Side-chain changes in an antibody Fv against a FecR N-terminal domain

The target was a FecR N-terminal domain-containing protein from Gammaproteobacteria.

Target sequence: MRGTTTTTDMADRDPAWEQAMDWVMREHEQGALDASDQRTLHDWLAAAPAHQKAYQEARRVWLLTGMLPGEGEV

Starting Fv, with the heavy chain (HC) and light chain (LC) each numbered sequentially: VH: DVQLQESGPGLVKPSQSLSLTCSVTGYSISSGHLWSWIRQFPGNKLEWMGYILLNRVMGFNPSLKSRFSITRDTSKNQFFLKLNSVTTEDTATYYCTRVGGVGLDFGFWGQGTSVTVSS VL: DIQLTQTTSSLSASLGDRVTISCRASQDVSSYLNWYQQKPDGTVKLLIYYTDNLQSGVPSRFTASGSGRDYSLAISNLEQEDIATYFCQQDYNSFVTFGGGTKLEIK

Structure prediction before any mutation:
Amino acid sequence: MRGTTTTTDMADRDPAWEQAMDWVMREHEQGALDASDQRTLHDWLAAAPAHQKAYQEARRVWLLTGMLPGEGEV
Amino acid sequence: DVQLQESGPGLVKPSQSLSLTCSVTGYSISSGHLWSWIRQFPGNKLEWMGYILLNRVMGFNPSLKSRFSITRDTSKNQFFLKLNSVTTEDTATYYCTRVGGVGLDFGFWGQGTSVTVSS
Amino acid sequence: DIQLTQTTSSLSASLGDRVTISCRASQDVSSYLNWYQQKPDGTVKLLIYYTDNLQSGVPSRFTASGSGRDYSLAISNLEQEDIATYFCQQDYNSFVTFGGGTKLEIK
Repeated sequence: MRGTTTTTDMADRDPAWEQAMDWVMREHEQGALDASDQRTLHDWLAAAPAHQKAYQEARRVWLLTGMLPGEGEV
Repeated sequence: DVQLQESGPGLVKPSQSLSLTCSVTGYSISSGHLWSWIRQFPGNKLEWMGYILLNRVMGFNPSLKSRFSITRDTSKNQFFLKLNSVTTEDTATYYCTRVGGVGLDFGFWGQGTSVTVSS
Repeated sequence: DIQLTQTTSSLSASLGDRVTISCRASQDVSSYLNWYQQKPDGTVKLLIYYTDNLQSGVPSRFTASGSGRDYSLAISNLEQEDIATYFCQQDYNSFVTFGGGTKLEIK
């Protein structure tokens, strides 16, 4: 893993972003998370600063794209 | 390592529809990133066209309203552009992209495919 | 729409030089500004995101800075492979826009 700077940044960001977006989509689809999911999200956010950052940005992206025309299931 | 490649016709007649395919390898299009089309006009101007996330259209450039659609086929790991009623002003190089990771950034691009709209 | 202006459309410099490419937004974009490199063959790569964060795999001789409306990309120790057109892009709002590009040539 240690070979280069490239592997550190890229590899770490994709999993955090994927999980963050999954949480954001789940929140949207369910309206509100149940207590079990809320605790799981809280624990995940607390596990790393990168998770908090990814979640904040995924929520921003979701909100911003929701303001665009054309949203909907295909 | 994510790779994207555009394919489709290089020449389309005015008033017809342009259809392009983006083939993605090395990453699933169902994995939580947005996918997008960007075009580059003669003279270098870049224009974002629209986003898809999973089976949801997440929006499109208002200037393309009603003419543009973006869809996907998860079984082939591909997503598609369709642009109706084209004119010579739609002549451009079309890129497919993966979006996200740190915002609405375009972190991975295909090689681009040139499309000319001409009689 | 947020317009991004790259006033210099073309630059010429020598190997080993340092150059700076500017991008000015029509309004404050709060550091939500990214930079891209387009090689002559059309290949595009993300270089810098959120003002000054270097994308994985990009040489450290690329740096960037800015705030508010004014942003810049700097390339030090110019190499032949840096021949390209450089674009800024804002993602402050969902209607993302790009600058007009700055073409860098090495003489």

All structures and changes in binding described here were predicted, not measured.

The first variant, HC G103S with LC Y49K, was predicted to be a large loss. HC Gly103 had sat close to target Trp17, Glu57, Arg60 and Val61, and LC Tyr49 had grazed target Arg13. The variant could not be placed reliably on the target. Serine may have crowded a tight space, or lysine may have been repelled by the arginine.

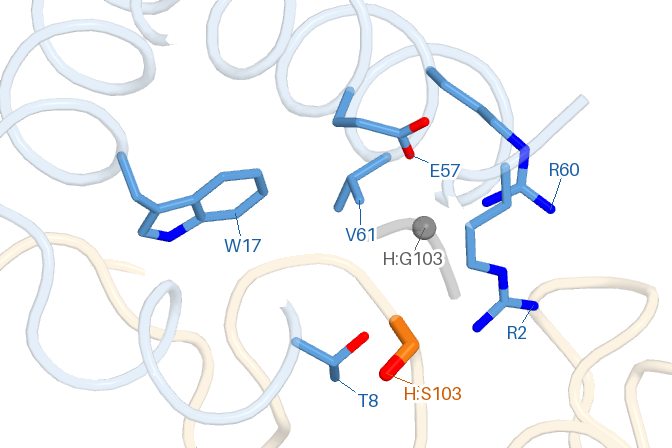
HC G103S near target Trp17, Glu57, Arg60 and Val61, with the old side chain gray, the new one orange and target residues blue. The close-ups each come from a single predicted structure, whose polar contacts are dashed; some don't hold up in repeat predictions, and the text doesn't count them.

The HC Y27A/S31V/G59R variant was expected to be less able to bind. Alanine gave up the hydrogen bond and packing between HC Tyr27 and target Glu18, although HC Val31 now rested against that glutamate. HC Arg59 formed a salt bridge with target Glu71, but the binder shifted, and HC Trp48 and Tyr51 left target Leu68. The new contacts apparently did not repay the lost ones.

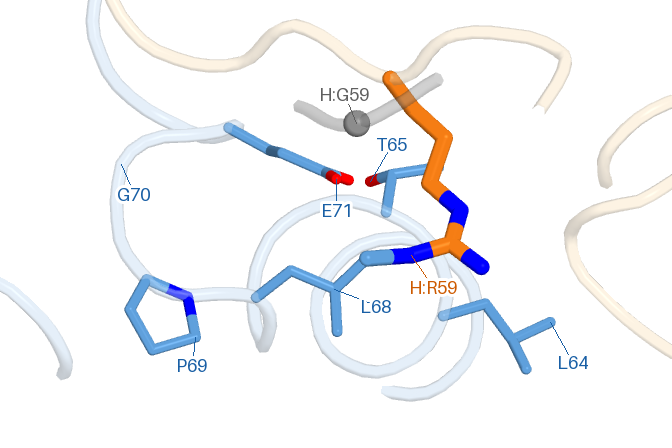
HC G59R beside target Thr65, Leu68 and Glu71.

With HC I52P installed, the Fv was predicted to be a far inferior binder. HC Ile52 had only brushed target Val74, yet no dependable complex emerged without it. Proline restricts the backbone and lacks an amide hydrogen, so it may have distorted CDR-H2, whose neighboring residues gripped the target.

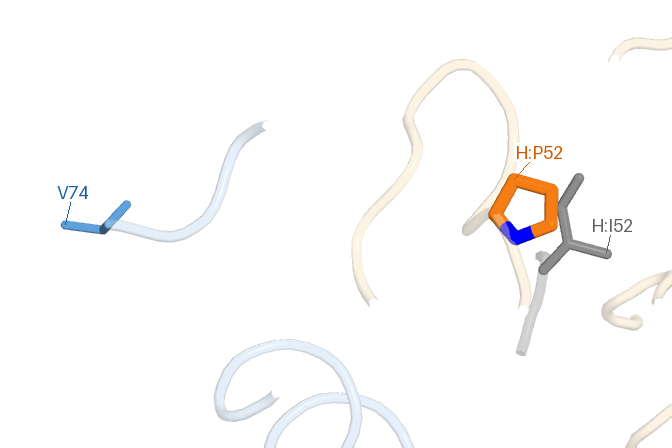
HC I52P near target Val74.

Relative to the current lead, still the starting Fv, HC G32L did essentially nothing to computed binding. Leucine kept the backbone hydrogen bond to target Trp17 and added packing against Glu18, Met21 and Asp22. However, HC Leu53 lost target Met21 and Met25, so one set of contacts seems to have replaced another. The change was not kept.

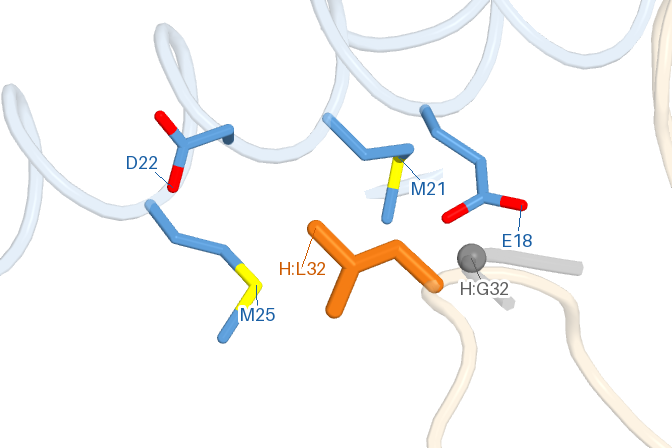
HC G32L with target Glu18, Met21, Asp22 and Met25.

Modelling suggested that LC V96T left affinity about where it was. Neither valine nor the similarly shaped threonine made lasting contact with the target, and valine was retained.

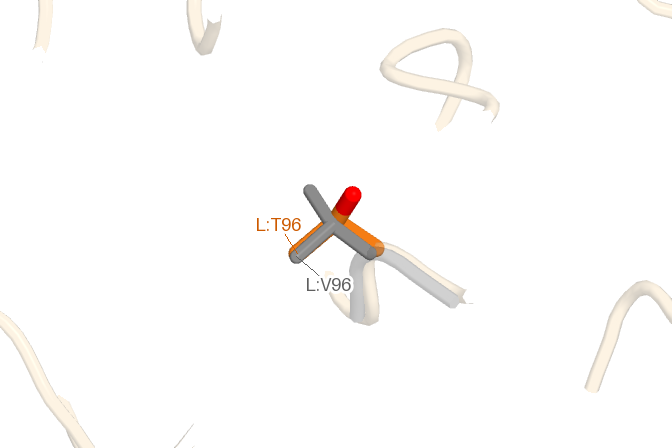
LC V96T, with no target residue close enough to be drawn.

The predictions indicated that HC G101F with LC Y32D severely hindered recognition. HC Gly101 had lain just against target Trp17, and LC Tyr32 had packed on target Arg60. No trustworthy binding arrangement remained. The added heavy-chain ring may have lacked room, or the short aspartate may have been a poor substitute for an aromatic surface.

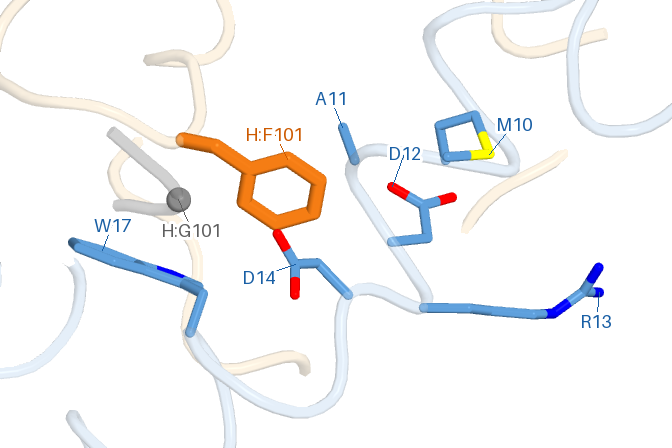
HC G101F near target Arg13, Asp14 and Trp17.

For HC I52T/G101Y, the computed verdict was a large loss. HC Tyr101 packed against target Arg13, Asp14 and Trp17 and hydrogen-bonded to Asp14, while HC Thr52 made no stable contact. Meanwhile, HC His33 lost target Asp14, and HC Asn55 lost its backbone bond to target Val74. A well-connected new side chain therefore did not guarantee a better interface.

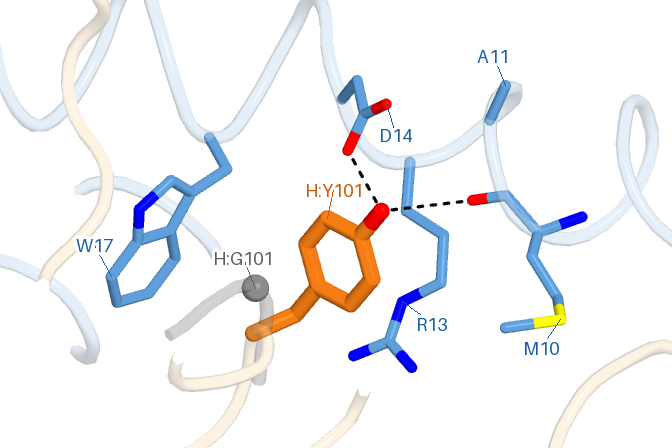
HC G101Y with target Arg13, Asp14 and Trp17.

Combining HC F60S with LC D91Q was expected to leave the Fv much less able to bind. HC Ser60 hydrogen-bonded to the backbone of target Pro69 but lacked the phenylalanine's packing on Pro69 and Gly70. The uncharged LC Gln91 kept the backbone bond to target Arg60 but lost the salt bridge. Either loss could have contributed.

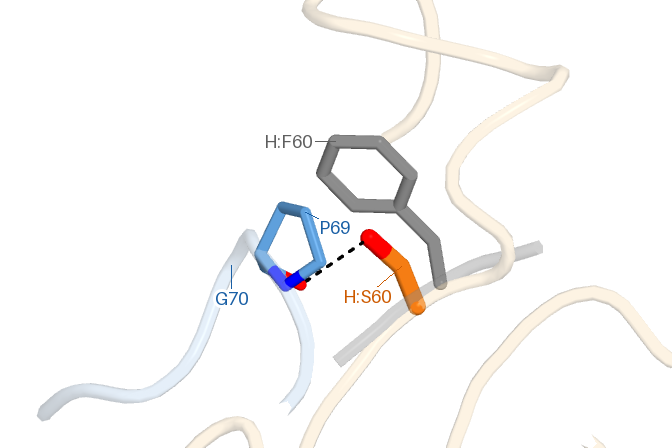
HC F60S beside target Pro69 and Gly70.

With HC H33Y/F60L and LC N93Y in place, the Fv was modelled as an inferior binder. HC Tyr33 still packed on target Trp17 and now hydrogen-bonded to Asp14, and LC Tyr93 remained peripheral. HC Leu60 lost both the packing and the backbone bond at target Pro69, hinting that a flat ring suited this loop better.

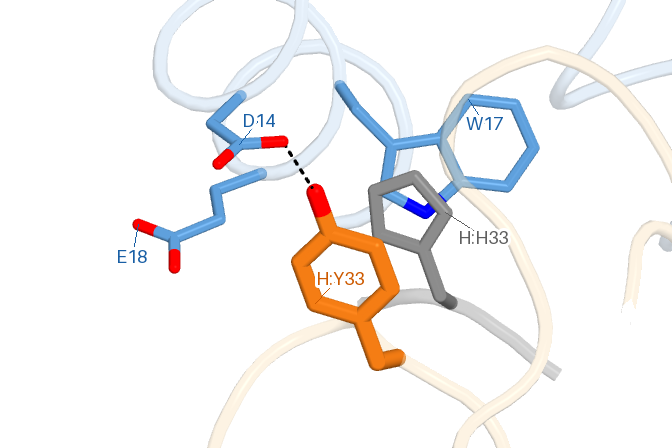
HC H33Y with target Asp14, Trp17 and Glu18.

Against the current lead, HC H33R/L53I/F60I sharply reduced predicted binding. HC Arg33 retained only target Trp17 and formed no salt bridge, despite the acidic residues nearby. HC Ile53 kept target Met21 and Met25 but lost Trp62, and HC Ile60 kept only its backbone bond to target Pro69. The salt bridge from HC Arg98 to target Asp14 also disappeared, so the damage could not be assigned to one change.

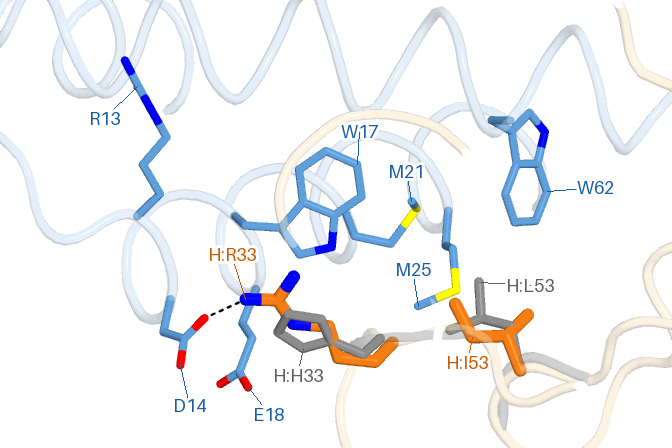
HC H33R and L53I with target Asp14, Trp17, Met21, Met25 and Trp62.

Modelling put the affinity of HC L53P/R56K/G101Q far lower than before. HC Leu53 and Arg56 had both packed on target Trp62, and HC Gly101 had adjoined target Trp17. The variant gave no convincing complex. A proline in CDR-H2 and a larger residue at HC position 101 were both plausible causes.

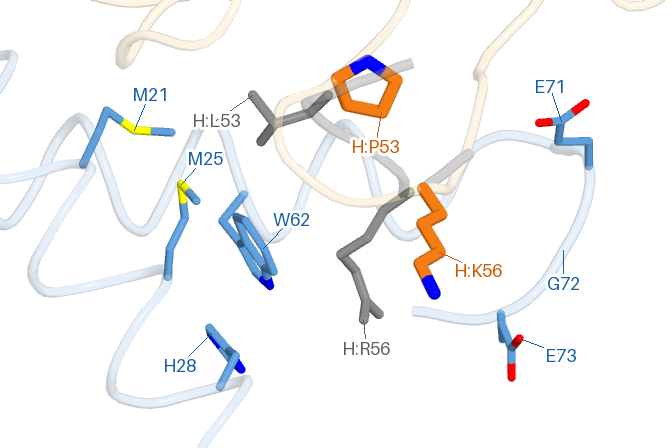
HC R56K and L53P near target Met21, Met25, Trp62 and Glu71.

The predictions suggested that HC S31R/V102P with LC Y92F hindered recognition. HC Arg31 gained a salt bridge with target Glu18, and LC Phe92 a backbone bond to target Arg60. HC Pro102 packed on target Trp17, whereas valine had packed on Arg13. These contacts did not explain the decline, although proline may have strained CDR-H3.

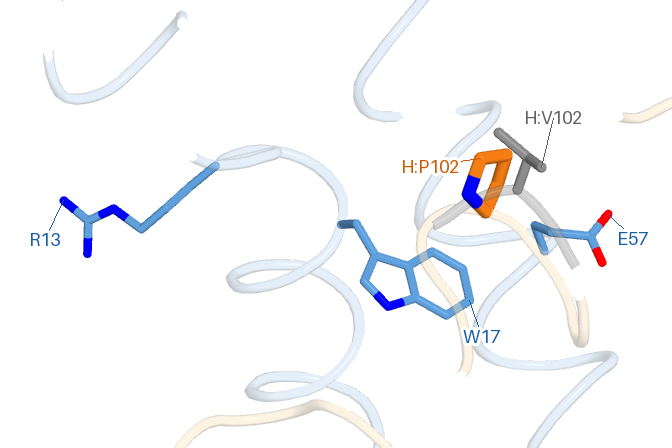
HC V102P among target Arg13, Trp17 and Glu57.

The computed verdict on LC L54F was neutral. Leucine had made no consistent contact, whereas LC Phe54 formed backbone bonds with target Thr6 and Thr8. LC Gln55 lost its hydrogen bond to target Arg13. Engaging this probably flexible N-terminal stretch brought no net benefit, and the change was dropped.

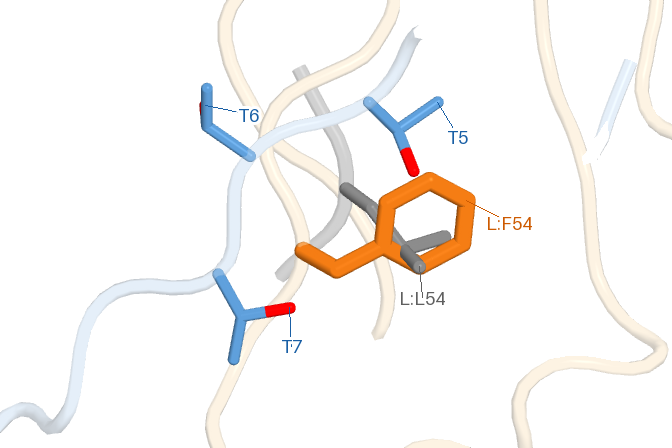
LC L54F near target Thr5, Thr6 and Thr7.

The HC H33F variant was expected to be better able to bind. Phenylalanine preserved the histidine's packing on target Asp14 and Trp17 and extended it to Glu18. A slightly larger, nonpolar ring probably fitted the tryptophan and the aliphatic parts of the acidic side chains more closely. This variant became the current lead.

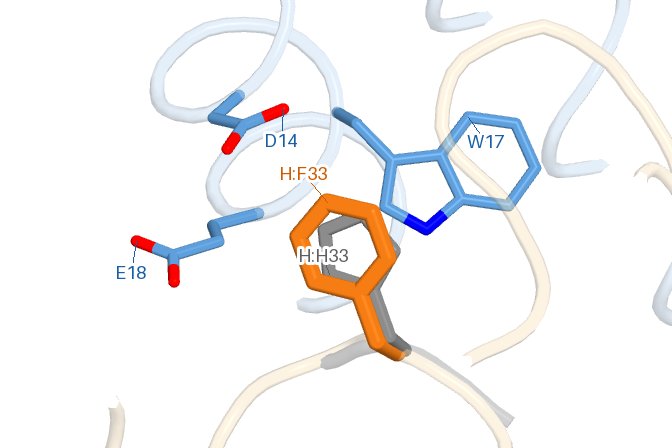
HC H33F with target Asp14, Trp17 and Glu18.

With HC R56N added, the Fv was predicted to be a much poorer binder. In the current lead, HC Arg56 packed on target Trp62 and formed a salt bridge with Glu71. The shorter, neutral asparagine did neither. The binder shifted and lost contacts with target Asp14, Trp17 and Val61, suggesting that the arginine helped to orient it.

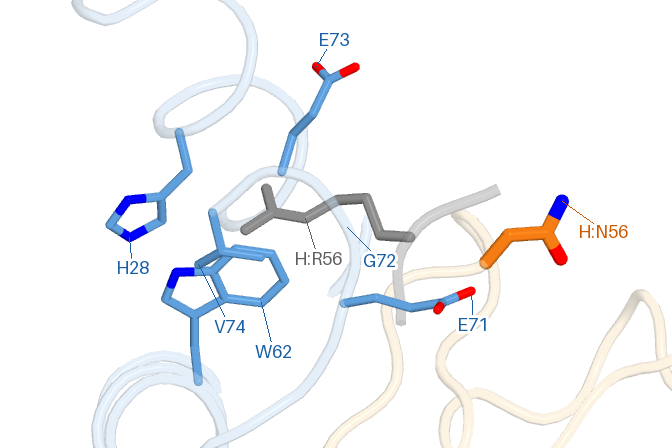
HC R56N near target Trp62 and Glu71.

Compared with the current lead, LC Y49L reduced computed binding. Both tyrosine and leucine only skimmed target Arg13, but the hydrogen bond from LC Gln55 to that arginine was lost. The framework tyrosine may have helped to position these partners.

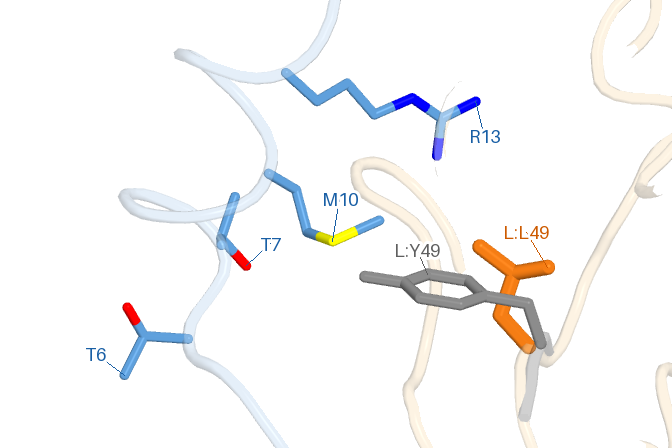
LC Y49L near target Met10 and Arg13.

Modelling suggested that HC G32L/V102F raised affinity. HC Leu32 kept the backbone bond to target Trp17 and packed on Met21, Asp22 and Met25, while HC Leu53 and Leu54 gave up methionine contacts. HC Phe102 lay against target Lys53 and Glu57 instead of Arg13, and LC Tyr32 gained contacts with target Glu57 and Arg60. G32L alone had been neutral in the starting Fv, so the gain may have come from the new ring or from the combination. Both changes were carried forward.

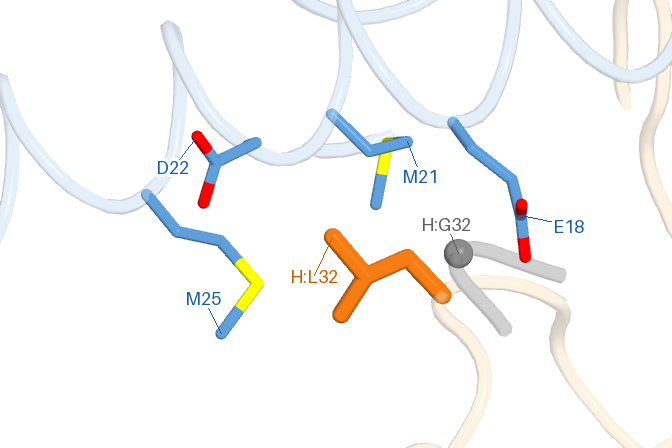
HC G32L with target Glu18, Met21, Asp22 and Met25.

The predictions indicated that HC D105S with LC Y92G/F95L enhanced recognition. HC Ser105 gave up the current lead's salt bridge to target Arg13, LC Gly92 lost a backbone bond to target Arg60, and LC Leu95 just reached target Leu68. These local effects did not explain the gain. Elsewhere, however, HC Leu32, Leu34 and Trp48 gained packing on target Glu18, Val61 and Leu68, respectively, so smaller side chains may have let the Fv settle better. All three changes were kept.

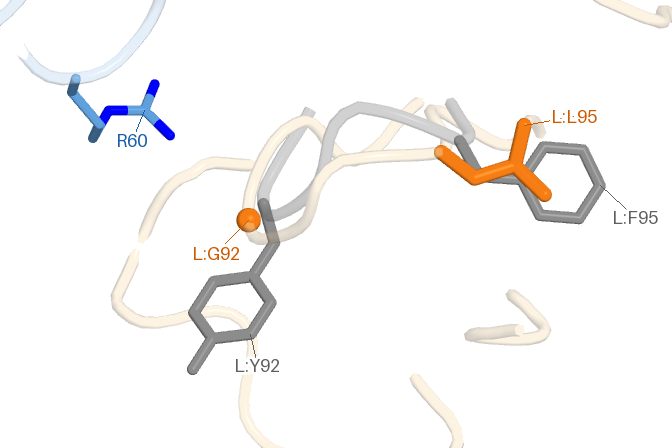
LC Y92G and F95L, with target Arg60.

This variant was the best overall and was predicted to bind far better than the starting Fv, with a confidently modelled interface. It carried HC G32L/H33F/V102F/D105S and LC Y92G/F95L.

Final sequence: VH: DVQLQESGPGLVKPSQSLSLTCSVTGYSISSLFLWSWIRQFPGNKLEWMGYILLNRVMGFNPSLKSRFSITRDTSKNQFFLKLNSVTTEDTATYYCTRVGGFGLSFGFWGQGTSVTVSS VL: DIQLTQTTSSLSASLGDRVTISCRASQDVSSYLNWYQQKPDGTVKLLIYYTDNLQSGVPSRFTASGSGRDYSLAISNLEQEDIATYFCQQDGNSLVTFGGGTKLEIK

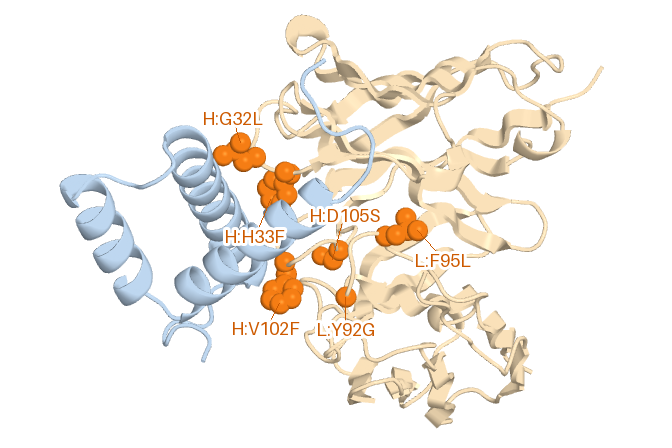
The final complex, with the target pale blue, the binder pale orange and side chains that differ from the start shown as orange spheres.

Overall, the predictions favored nonpolar packing on the target's helices, supported by a few polar anchors. The target surface from Asp14 to Asp22 suited phenylalanine at HC position 33, the best-isolated gain, and accommodated leucine at HC 32. HC Tyr27 hydrogen-bonded to target Glu18, and the positive HC Arg98 paired with target Asp14. Target Lys53, Glu57 and Arg60 suited aromatic rings at HC 102 and LC 32, with the acidic LC Asp91 meeting Arg60. The target stretch from Val61 to Gly70 favored hydrophobic partners, namely HC Leu34, Trp48, Tyr51, Met58, Phe60 and Leu104. The predictions also favored keeping LC Tyr49 and Gln55 beside target Arg13, and keeping HC Arg56, although it was not among the final design's contacts.

The predictions disfavored proline in CDR-H2. They also argued against enlarging HC Gly101 or Gly103 and against replacing HC Phe60, although those changes were tested only in combinations. New salt bridges and contacts with the target's N-terminal stretch did not by themselves signal better predicted binding, particularly when existing contacts were given up.